Researcher: An arginine on a strand of our target, a bacterial head-tail adaptor protein, meets two acidic side chains and a phenylalanine of the starting nanobody.

The target is: MALAAGTLRETVLIEQQQETRNALGETTVAWVPFATRRASVESISYQEQERRKQIGGTGTFVVRCRFVDGITGKMRVKWSSRSDRLLYIASVVERGHRDEHELTCDEKAT

The starting nanobody is: QVQLQESGGGLVQAGGSLRLSCAASGSDFSDDAMGWYRQAPGKQREFVAISFLGVTHYAGSVKGRFTISRDNAKNTVYLQMNSLEPEDTAVYYCNVERNDKYYWGQGTQVTVSA

Backbone model:
Amino acid sequence: MALAAGTLRETVLIEQQQETRNALGETTVAWVPFATRRASVESISYQEQERRKQIGGTGTFVVRCRFVDGITGKMRVKWSSRSDRLLYIASVVERGHRDEHELTCDEKAT
Amino acid sequence: QVQLQESGGGLVQAGGSLRLSCAASGSDFSDDAMGWYRQAPGKQREFVAISFLGVTHYAGSVKGRFTISRDNAKNTVYLQMNSLEPEDTAVYYCNVERNDKYYWGQGTQVTVSA
Repeated sequence: MALAAGTLRETVLIEQQQETRNALGETTVAWVPFATRRASVESISYQEQERRKQIGGTGTFVVRCRFVDGITGKMRVKWSSRSDRLLYIASVVERGHRDEHELTCDEKAT
Repeated sequence: QVQLQESGGGLVQAGGSLRLSCAASGSDFSDDAMGWYRQAPGKQREFVAISFLGVTHYAGSVKGRFTISRDNAKNTVYLQMNSLEPEDTAVYYCNVERNDKYYWGQGTQVTVSA
């Protein structure tokens, strides 16, 4: 079942970590863009969380978008259309044959 | 096929301002991410700013000093750079993300002297 364009009402920025060295030789980490997507973002109920065996922080969300080549569970989703809320990817599931990604994410206190 | 042409680079003293422009040839890009990256000598290319569907995002090092904007009727993205510092010296590249592909311009040199 492919995503219909009308269901992708949110704007997200998928970010990855990039390590750099500063002038003092220290390794620093910044979150940098990996991809931009229209997406659906839905919170999931407690019963659904138990059924999926998900690990939650302040809440668990499912993000659905078009296929994102190279996406990993070490990345995060910035929910740009909703106050830049940060959703950390816990699992990445490909749906179809390079059609869609379903990302189970946790919103964590930082 | 997407072709990008940056302009507006140059030499400026620290504390000064520059405005970069990037014109994209081809079809309408209103629904595509457009942005700016930069590469200083000996360093990897780094993100500066992105505009996607009315939302903007900036690298922490430029937030508050740089402003991205776009004119979708002209397929053009702009980067207003204020309070420039010598560390902003780099080649600045325009970028478009369309259909899961990235397209890059040839770059424009920005040099900030002390």

Modeller: That is the target's Arg37, numbering each chain sequentially rather than by an antibody scheme. All structures and outcomes here are computed, with no experimental confirmation. Each candidate is compared with its parent, the best nanobody so far.

Researcher: Does glutamate 97 to tyrosine, in CDR3, make a stronger or weaker binder?

Modeller: Stronger, by prediction, and it becomes the parent. Glu97 forms a salt bridge with the target's Arg37, hydrogen-bonds to Thr36 and touches Ala35. Tyrosine gives up the polar bonds and rests against Ala35 and Thr36, suggesting that covering this strand is worth more.

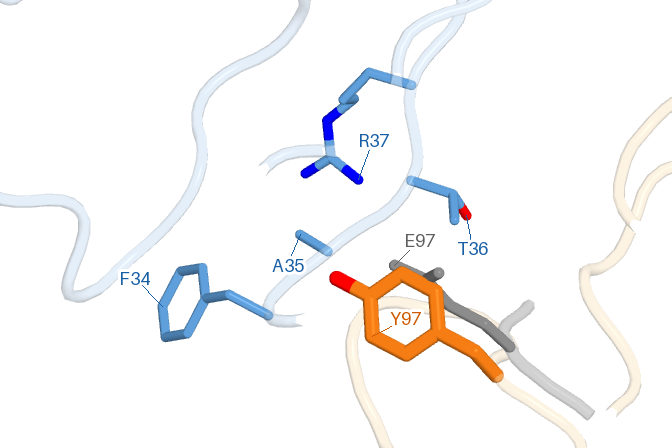
Glutamate 97 to tyrosine, with the old side chain gray, the new one orange, and target residues Phe34 to Arg37 blue. The close-ups each come from a single predicted structure, whose polar contacts are dashed; the text follows the consensus of the predictions, so the two can differ.

Researcher: Should phenylalanine 52 to glutamine, in CDR2, keep, gain or lose binding?

Modeller: It is expected to lose binding. The ring lies against the target's Thr11, Thr36 and Arg37, whereas glutamine touches Ala35 and hydrogen-bonds to Arg37 and the Thr36 backbone. The pose shifts, trading contacts elsewhere, and the new bonds apparently fail to replace the ring's packing.

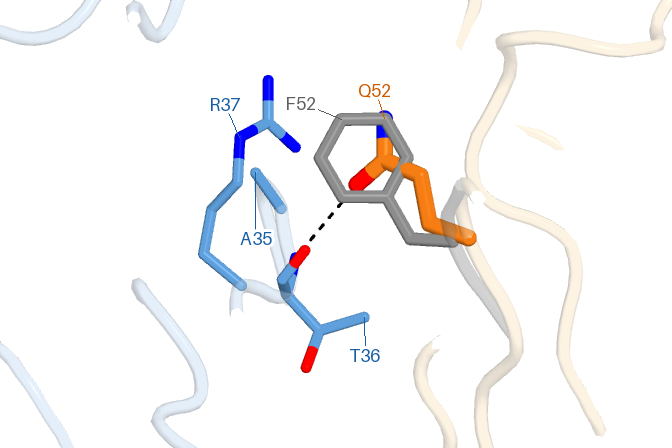
Phenylalanine 52 to glutamine by target Ala35, Thr36 and Arg37, with the parent overlaid on the new pose.

Researcher: Is tyrosine 97 to tryptophan a gain or a loss?

Modeller: A large predicted loss. Tyrosine fits against the target's Ala35 and Thr36, but with tryptophan no reliable complex emerges. The double ring may be too bulky.

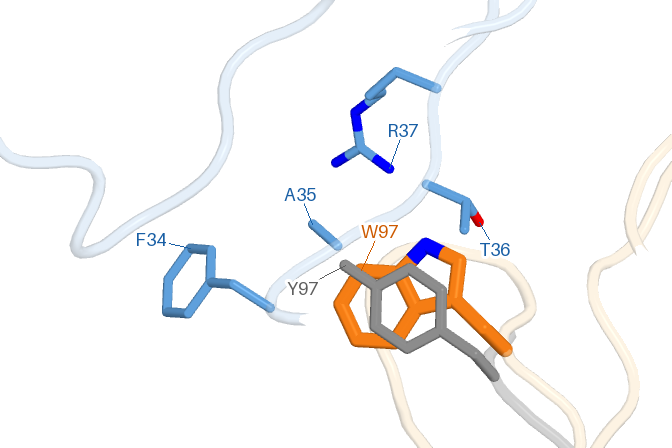
Tyrosine 97 to tryptophan beside target Phe34 to Arg37.

Researcher: Is the interaction likely to be reinforced by aspartate 100 to isoleucine, in CDR3?

Modeller: No, it is predicted to be badly undermined. Aspartate pairs with the target's Arg37 and Arg66. Isoleucine has no charge to offer them, which may be why the nanobody cannot be placed with confidence.

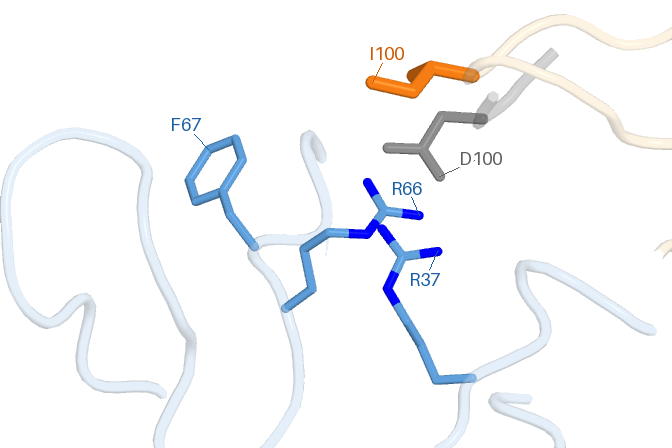
Aspartate 100 to isoleucine, overlaid on the parent's pose, near target Arg37, Arg66 and Phe67.

Researcher: Would you expect phenylalanine 52 to methionine to help engagement?

Modeller: No, I expect it to hinder engagement severely. The binding mode becomes uncertain. Methionine is hydrophobic but flexible, so the target's Thr11, Thr36 and Arg37 may need a flat, rigid partner.

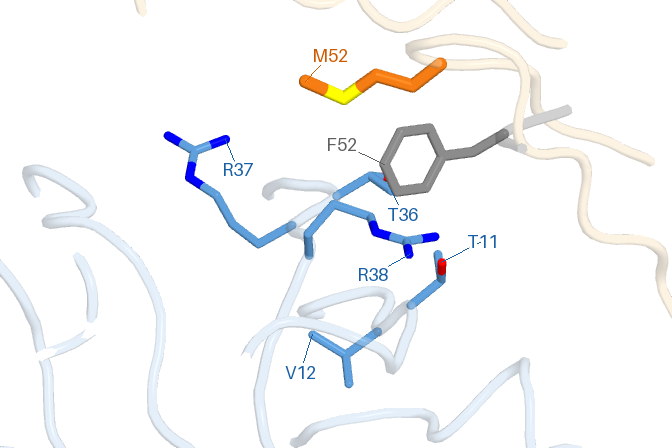
Phenylalanine 52 to methionine among target Thr11, Thr36 and Arg37.

Researcher: Is the candidate with leucine 53 to proline, in CDR2, stronger or weaker?

Modeller: Far weaker as modelled, with no dependable pose. Leucine touches the target's Thr11 and Arg38. Proline has less reach and may also distort the loop.

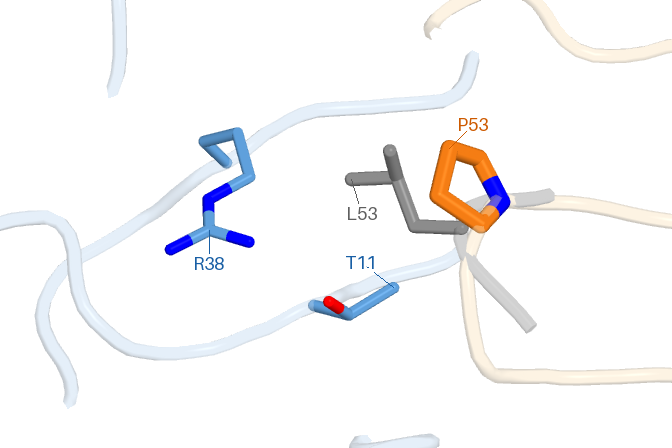
Leucine 53 to proline, overlaid on the parent's pose, near target Thr11 and Arg38.

Researcher: Does aspartate 100 to lysine keep, gain or lose binding?

Modeller: It is predicted to lose heavily, and its placement is unresolved. A positive charge replaces the acid that pairs with the target's Arg37 and Arg66, presumably turning attraction into repulsion.

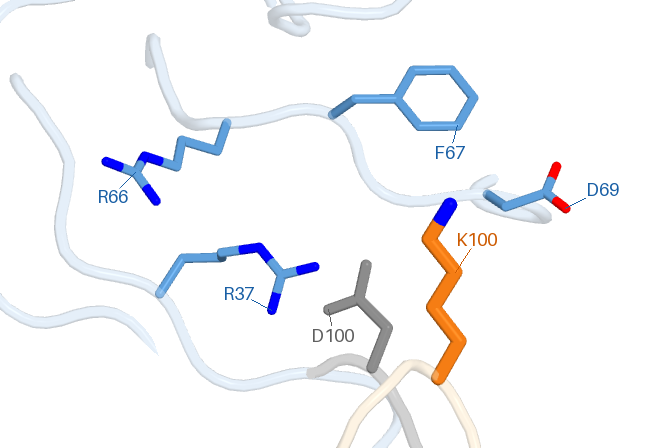
Aspartate 100 to lysine near target Arg37, Arg66, Phe67 and Asp69.

Researcher: Would you call phenylalanine 52 to tyrosine a gain or a loss?

Modeller: A large computed loss, without a credible complex. Only a hydroxyl is added, so the ring's seat among the target's Thr11, Thr36 and Arg37 may lack room or a polar partner for it.

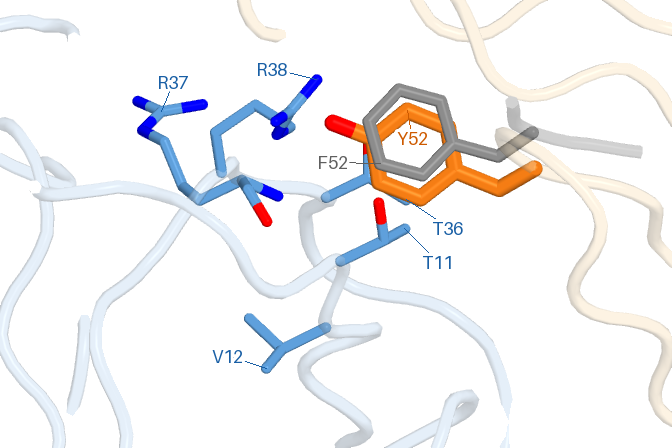
Phenylalanine 52 to tyrosine among target Thr11, Thr36 and Arg37.

Researcher: Does isoleucine 50 to threonine, in CDR2, reinforce the interaction?

Modeller: No, the prediction has it greatly undermined, with no trustworthy pose. Isoleucine leans on the target's Pro33, and the smaller, more polar threonine probably suits that nonpolar ring poorly.

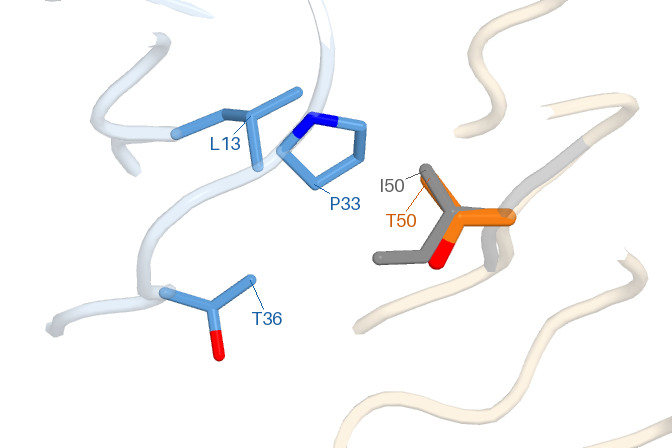
Isoleucine 50 to threonine, overlaid on the parent's pose, near target Leu13, Pro33 and Thr36.

Researcher: Should histidine 57 to glutamate, in CDR2, help the nanobody engage?

Modeller: No, predicted engagement is about the same, so the parent stays. Histidine touches the target's Leu13 and Lys78 and hydrogen-bonds to Ser80. Glutamate forms a salt bridge with Lys78 but sits near the target's like-charged Glu15, while the binder's Phe52 and Val55 add packing. The gains and costs seem to cancel.

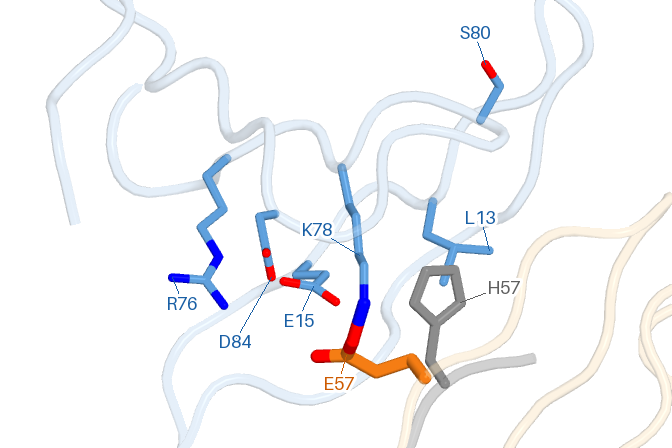
Histidine 57 to glutamate near target Leu13, Glu15, Lys78 and Ser80.

Researcher: Does leucine 53 to glutamate give a stronger or weaker binder?

Modeller: Much weaker, by prediction. Glutamate still touches the target's Arg38 but forms no salt bridge and loses Thr11. The binder's Ala33 also leaves the target's Thr36. Nonpolar packing seems more useful here than an opposite charge.

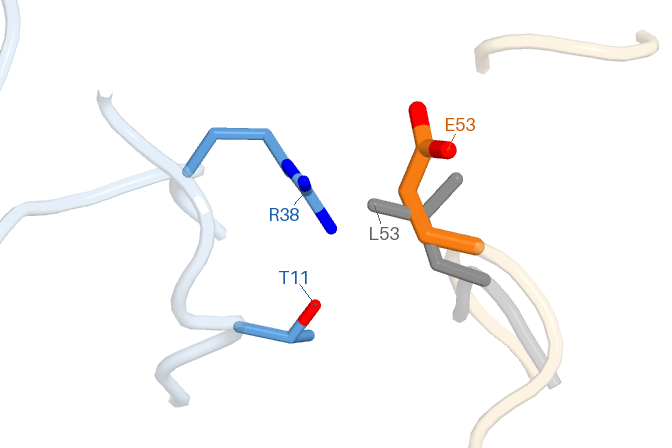
Leucine 53 to glutamate beside target Thr11 and Arg38.

Researcher: Is binding kept, gained or lost with aspartate 100 to tryptophan?

Modeller: A steep loss is expected, and no convincing pose appears. Aromatic rings can stack on arginines, but that apparently cannot replace the salt bridges to the target's Arg37 and Arg66.

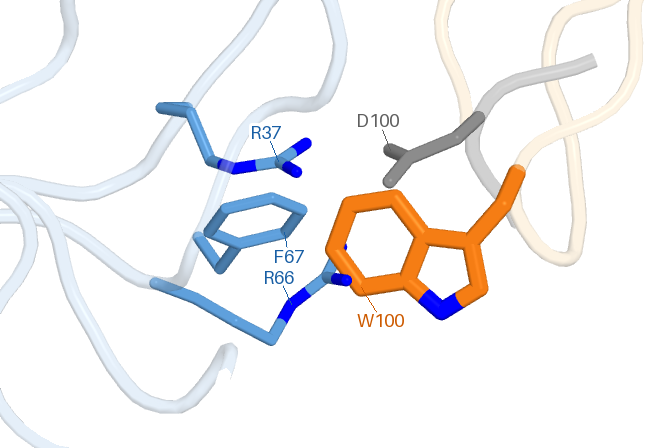
Aspartate 100 to tryptophan, overlaid on the parent's pose, near target Arg37, Arg66 and Phe67.

Researcher: Is arginine 98 to tyrosine, in CDR3, a gain or a loss?

Modeller: A predicted gain, and the mutation joins Tyr97 in the parent. Neither side chain touches the target consistently, so the contacts do not explain it.

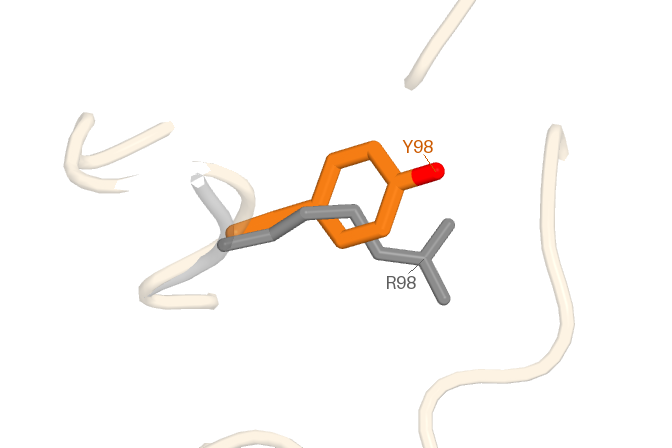
Arginine 98 to tyrosine, with no target residue close enough to draw.

Researcher: Is phenylalanine 52 to asparagine likely to reinforce the interaction?

Modeller: No, the modelled interaction is sharply undermined, leaving the pose in doubt. A short amide probably cannot cover the target's Thr11, Thr36 and Arg37 as the ring does.

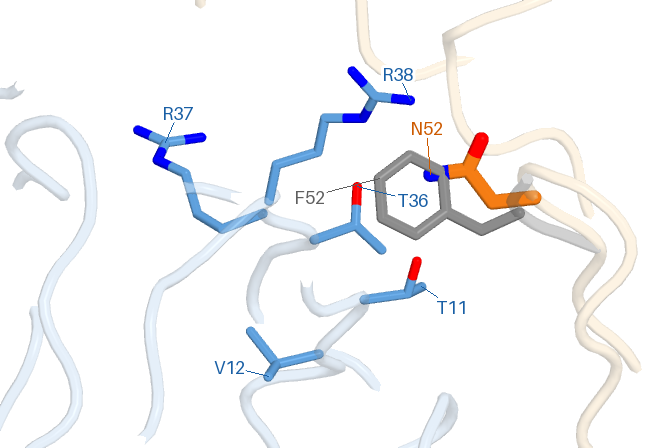
Phenylalanine 52 to asparagine, overlaid on the parent's pose, near target Thr11, Thr36 and Arg37.

Researcher: Would tyrosine 102 to leucine, in CDR3, help engagement?

Modeller: No, it is expected to hinder it greatly. Tyrosine hydrogen-bonds to the backbone of the target's Phe34. Leucine's side chain cannot, which may explain why no reliable arrangement is found.

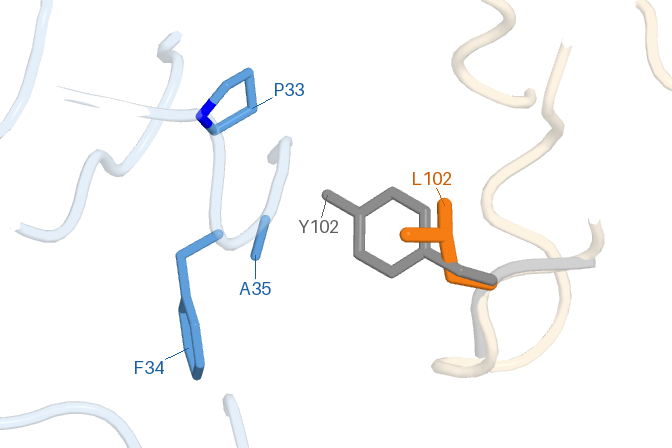
Tyrosine 102 to leucine beside target Pro33, Phe34 and Ala35.

Researcher: With valine 55 to tyrosine, in CDR2, is the candidate stronger or weaker?

Modeller: Far stronger in the prediction, and it becomes the parent. Valine reaches only the target's Ser80, whereas tyrosine spans Thr11, Ser80 and Ser81. The binder's Asp31 also gains a salt bridge with the target's Arg38. Both the wider coverage and that pairing plausibly contribute.

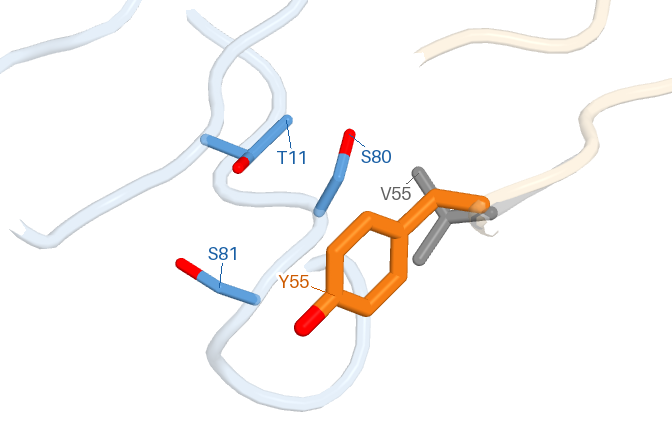
Valine 55 to tyrosine beside target Thr11, Ser80 and Ser81.

Researcher: Should isoleucine 50 to glutamate keep, gain or lose binding?

Modeller: It is predicted to lose a great deal, with no settled pose. In this parent, isoleucine contacts the target's Leu13 and Pro33, a nonpolar patch where burying a charge is probably costly.

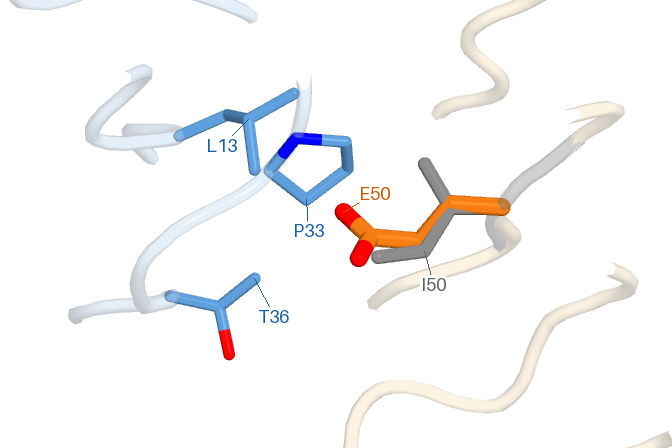
Isoleucine 50 to glutamate, overlaid on the parent's pose, near target Leu13, Pro33 and Thr36.

Researcher: Is aspartate 100 to phenylalanine a gain or a loss, in your view?

Modeller: A large predicted loss, and the complex is uncertain. Like the other replacements here, phenylalanine lacks the negative charge that pairs with the target's Arg37 and Arg66, the likely common cause.

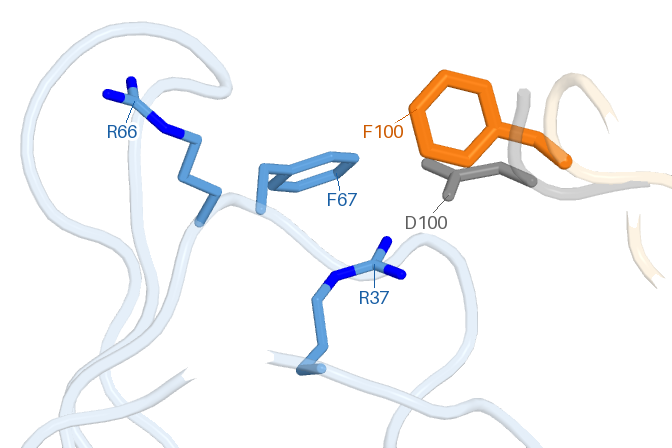
Aspartate 100 to phenylalanine near target Arg37, Arg66 and Phe67.

Researcher: Which design comes out best overall?

Modeller: The one combining glutamate 97 to tyrosine, arginine 98 to tyrosine and valine 55 to tyrosine. It is predicted to bind far better than the start, with a confidently modelled interface.

Its sequence is: QVQLQESGGGLVQAGGSLRLSCAASGSDFSDDAMGWYRQAPGKQREFVAISFLGYTHYAGSVKGRFTISRDNAKNTVYLQMNSLEPEDTAVYYCNVYYNDKYYWGQGTQVTVSA

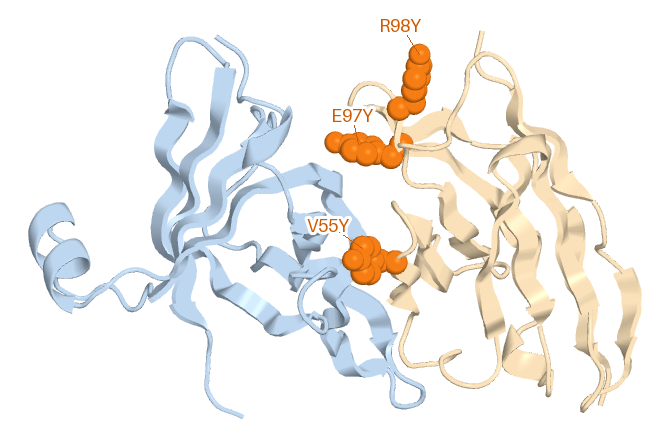
The final complex, with the target pale blue, the binder pale orange and the mutated side chains as orange spheres.

Researcher: What does this target want from a binder?

Modeller: The predictions favor packing across its strands, with acids placed to meet its arginines. In CDR2, that means nonpolar Ile50 against the target's Leu13 and Pro33, Phe52 over Thr11, Thr36 and Arg37, Leu53 beside Arg38, and the broad ring of Tyr55 on the loop at Ser80 and Ser81. Binder position 57 accepts histidine or glutamate.

In CDR3, they favor Asp100 pairing with the target's Arg37 and Arg66, Tyr97 covering Ala35 and Thr36, and Tyr102 bonding to the Phe34 backbone. The binder's Tyr98 is preferred for unclear reasons. Its Asp31, Ala33, Gln44, Arg45 and Phe47 also make contact, though no mutation tests them.

The predictions argue against removing the binder's acid at 100, replacing Phe52 even with a close relative, putting polar side chains at 50, or using proline or glutamate at 53, tryptophan at 97 or leucine at 102. A nearby target arginine does not by itself call for an acid: at binder positions 53 and 97, leucine and tyrosine respectively are favored over glutamate.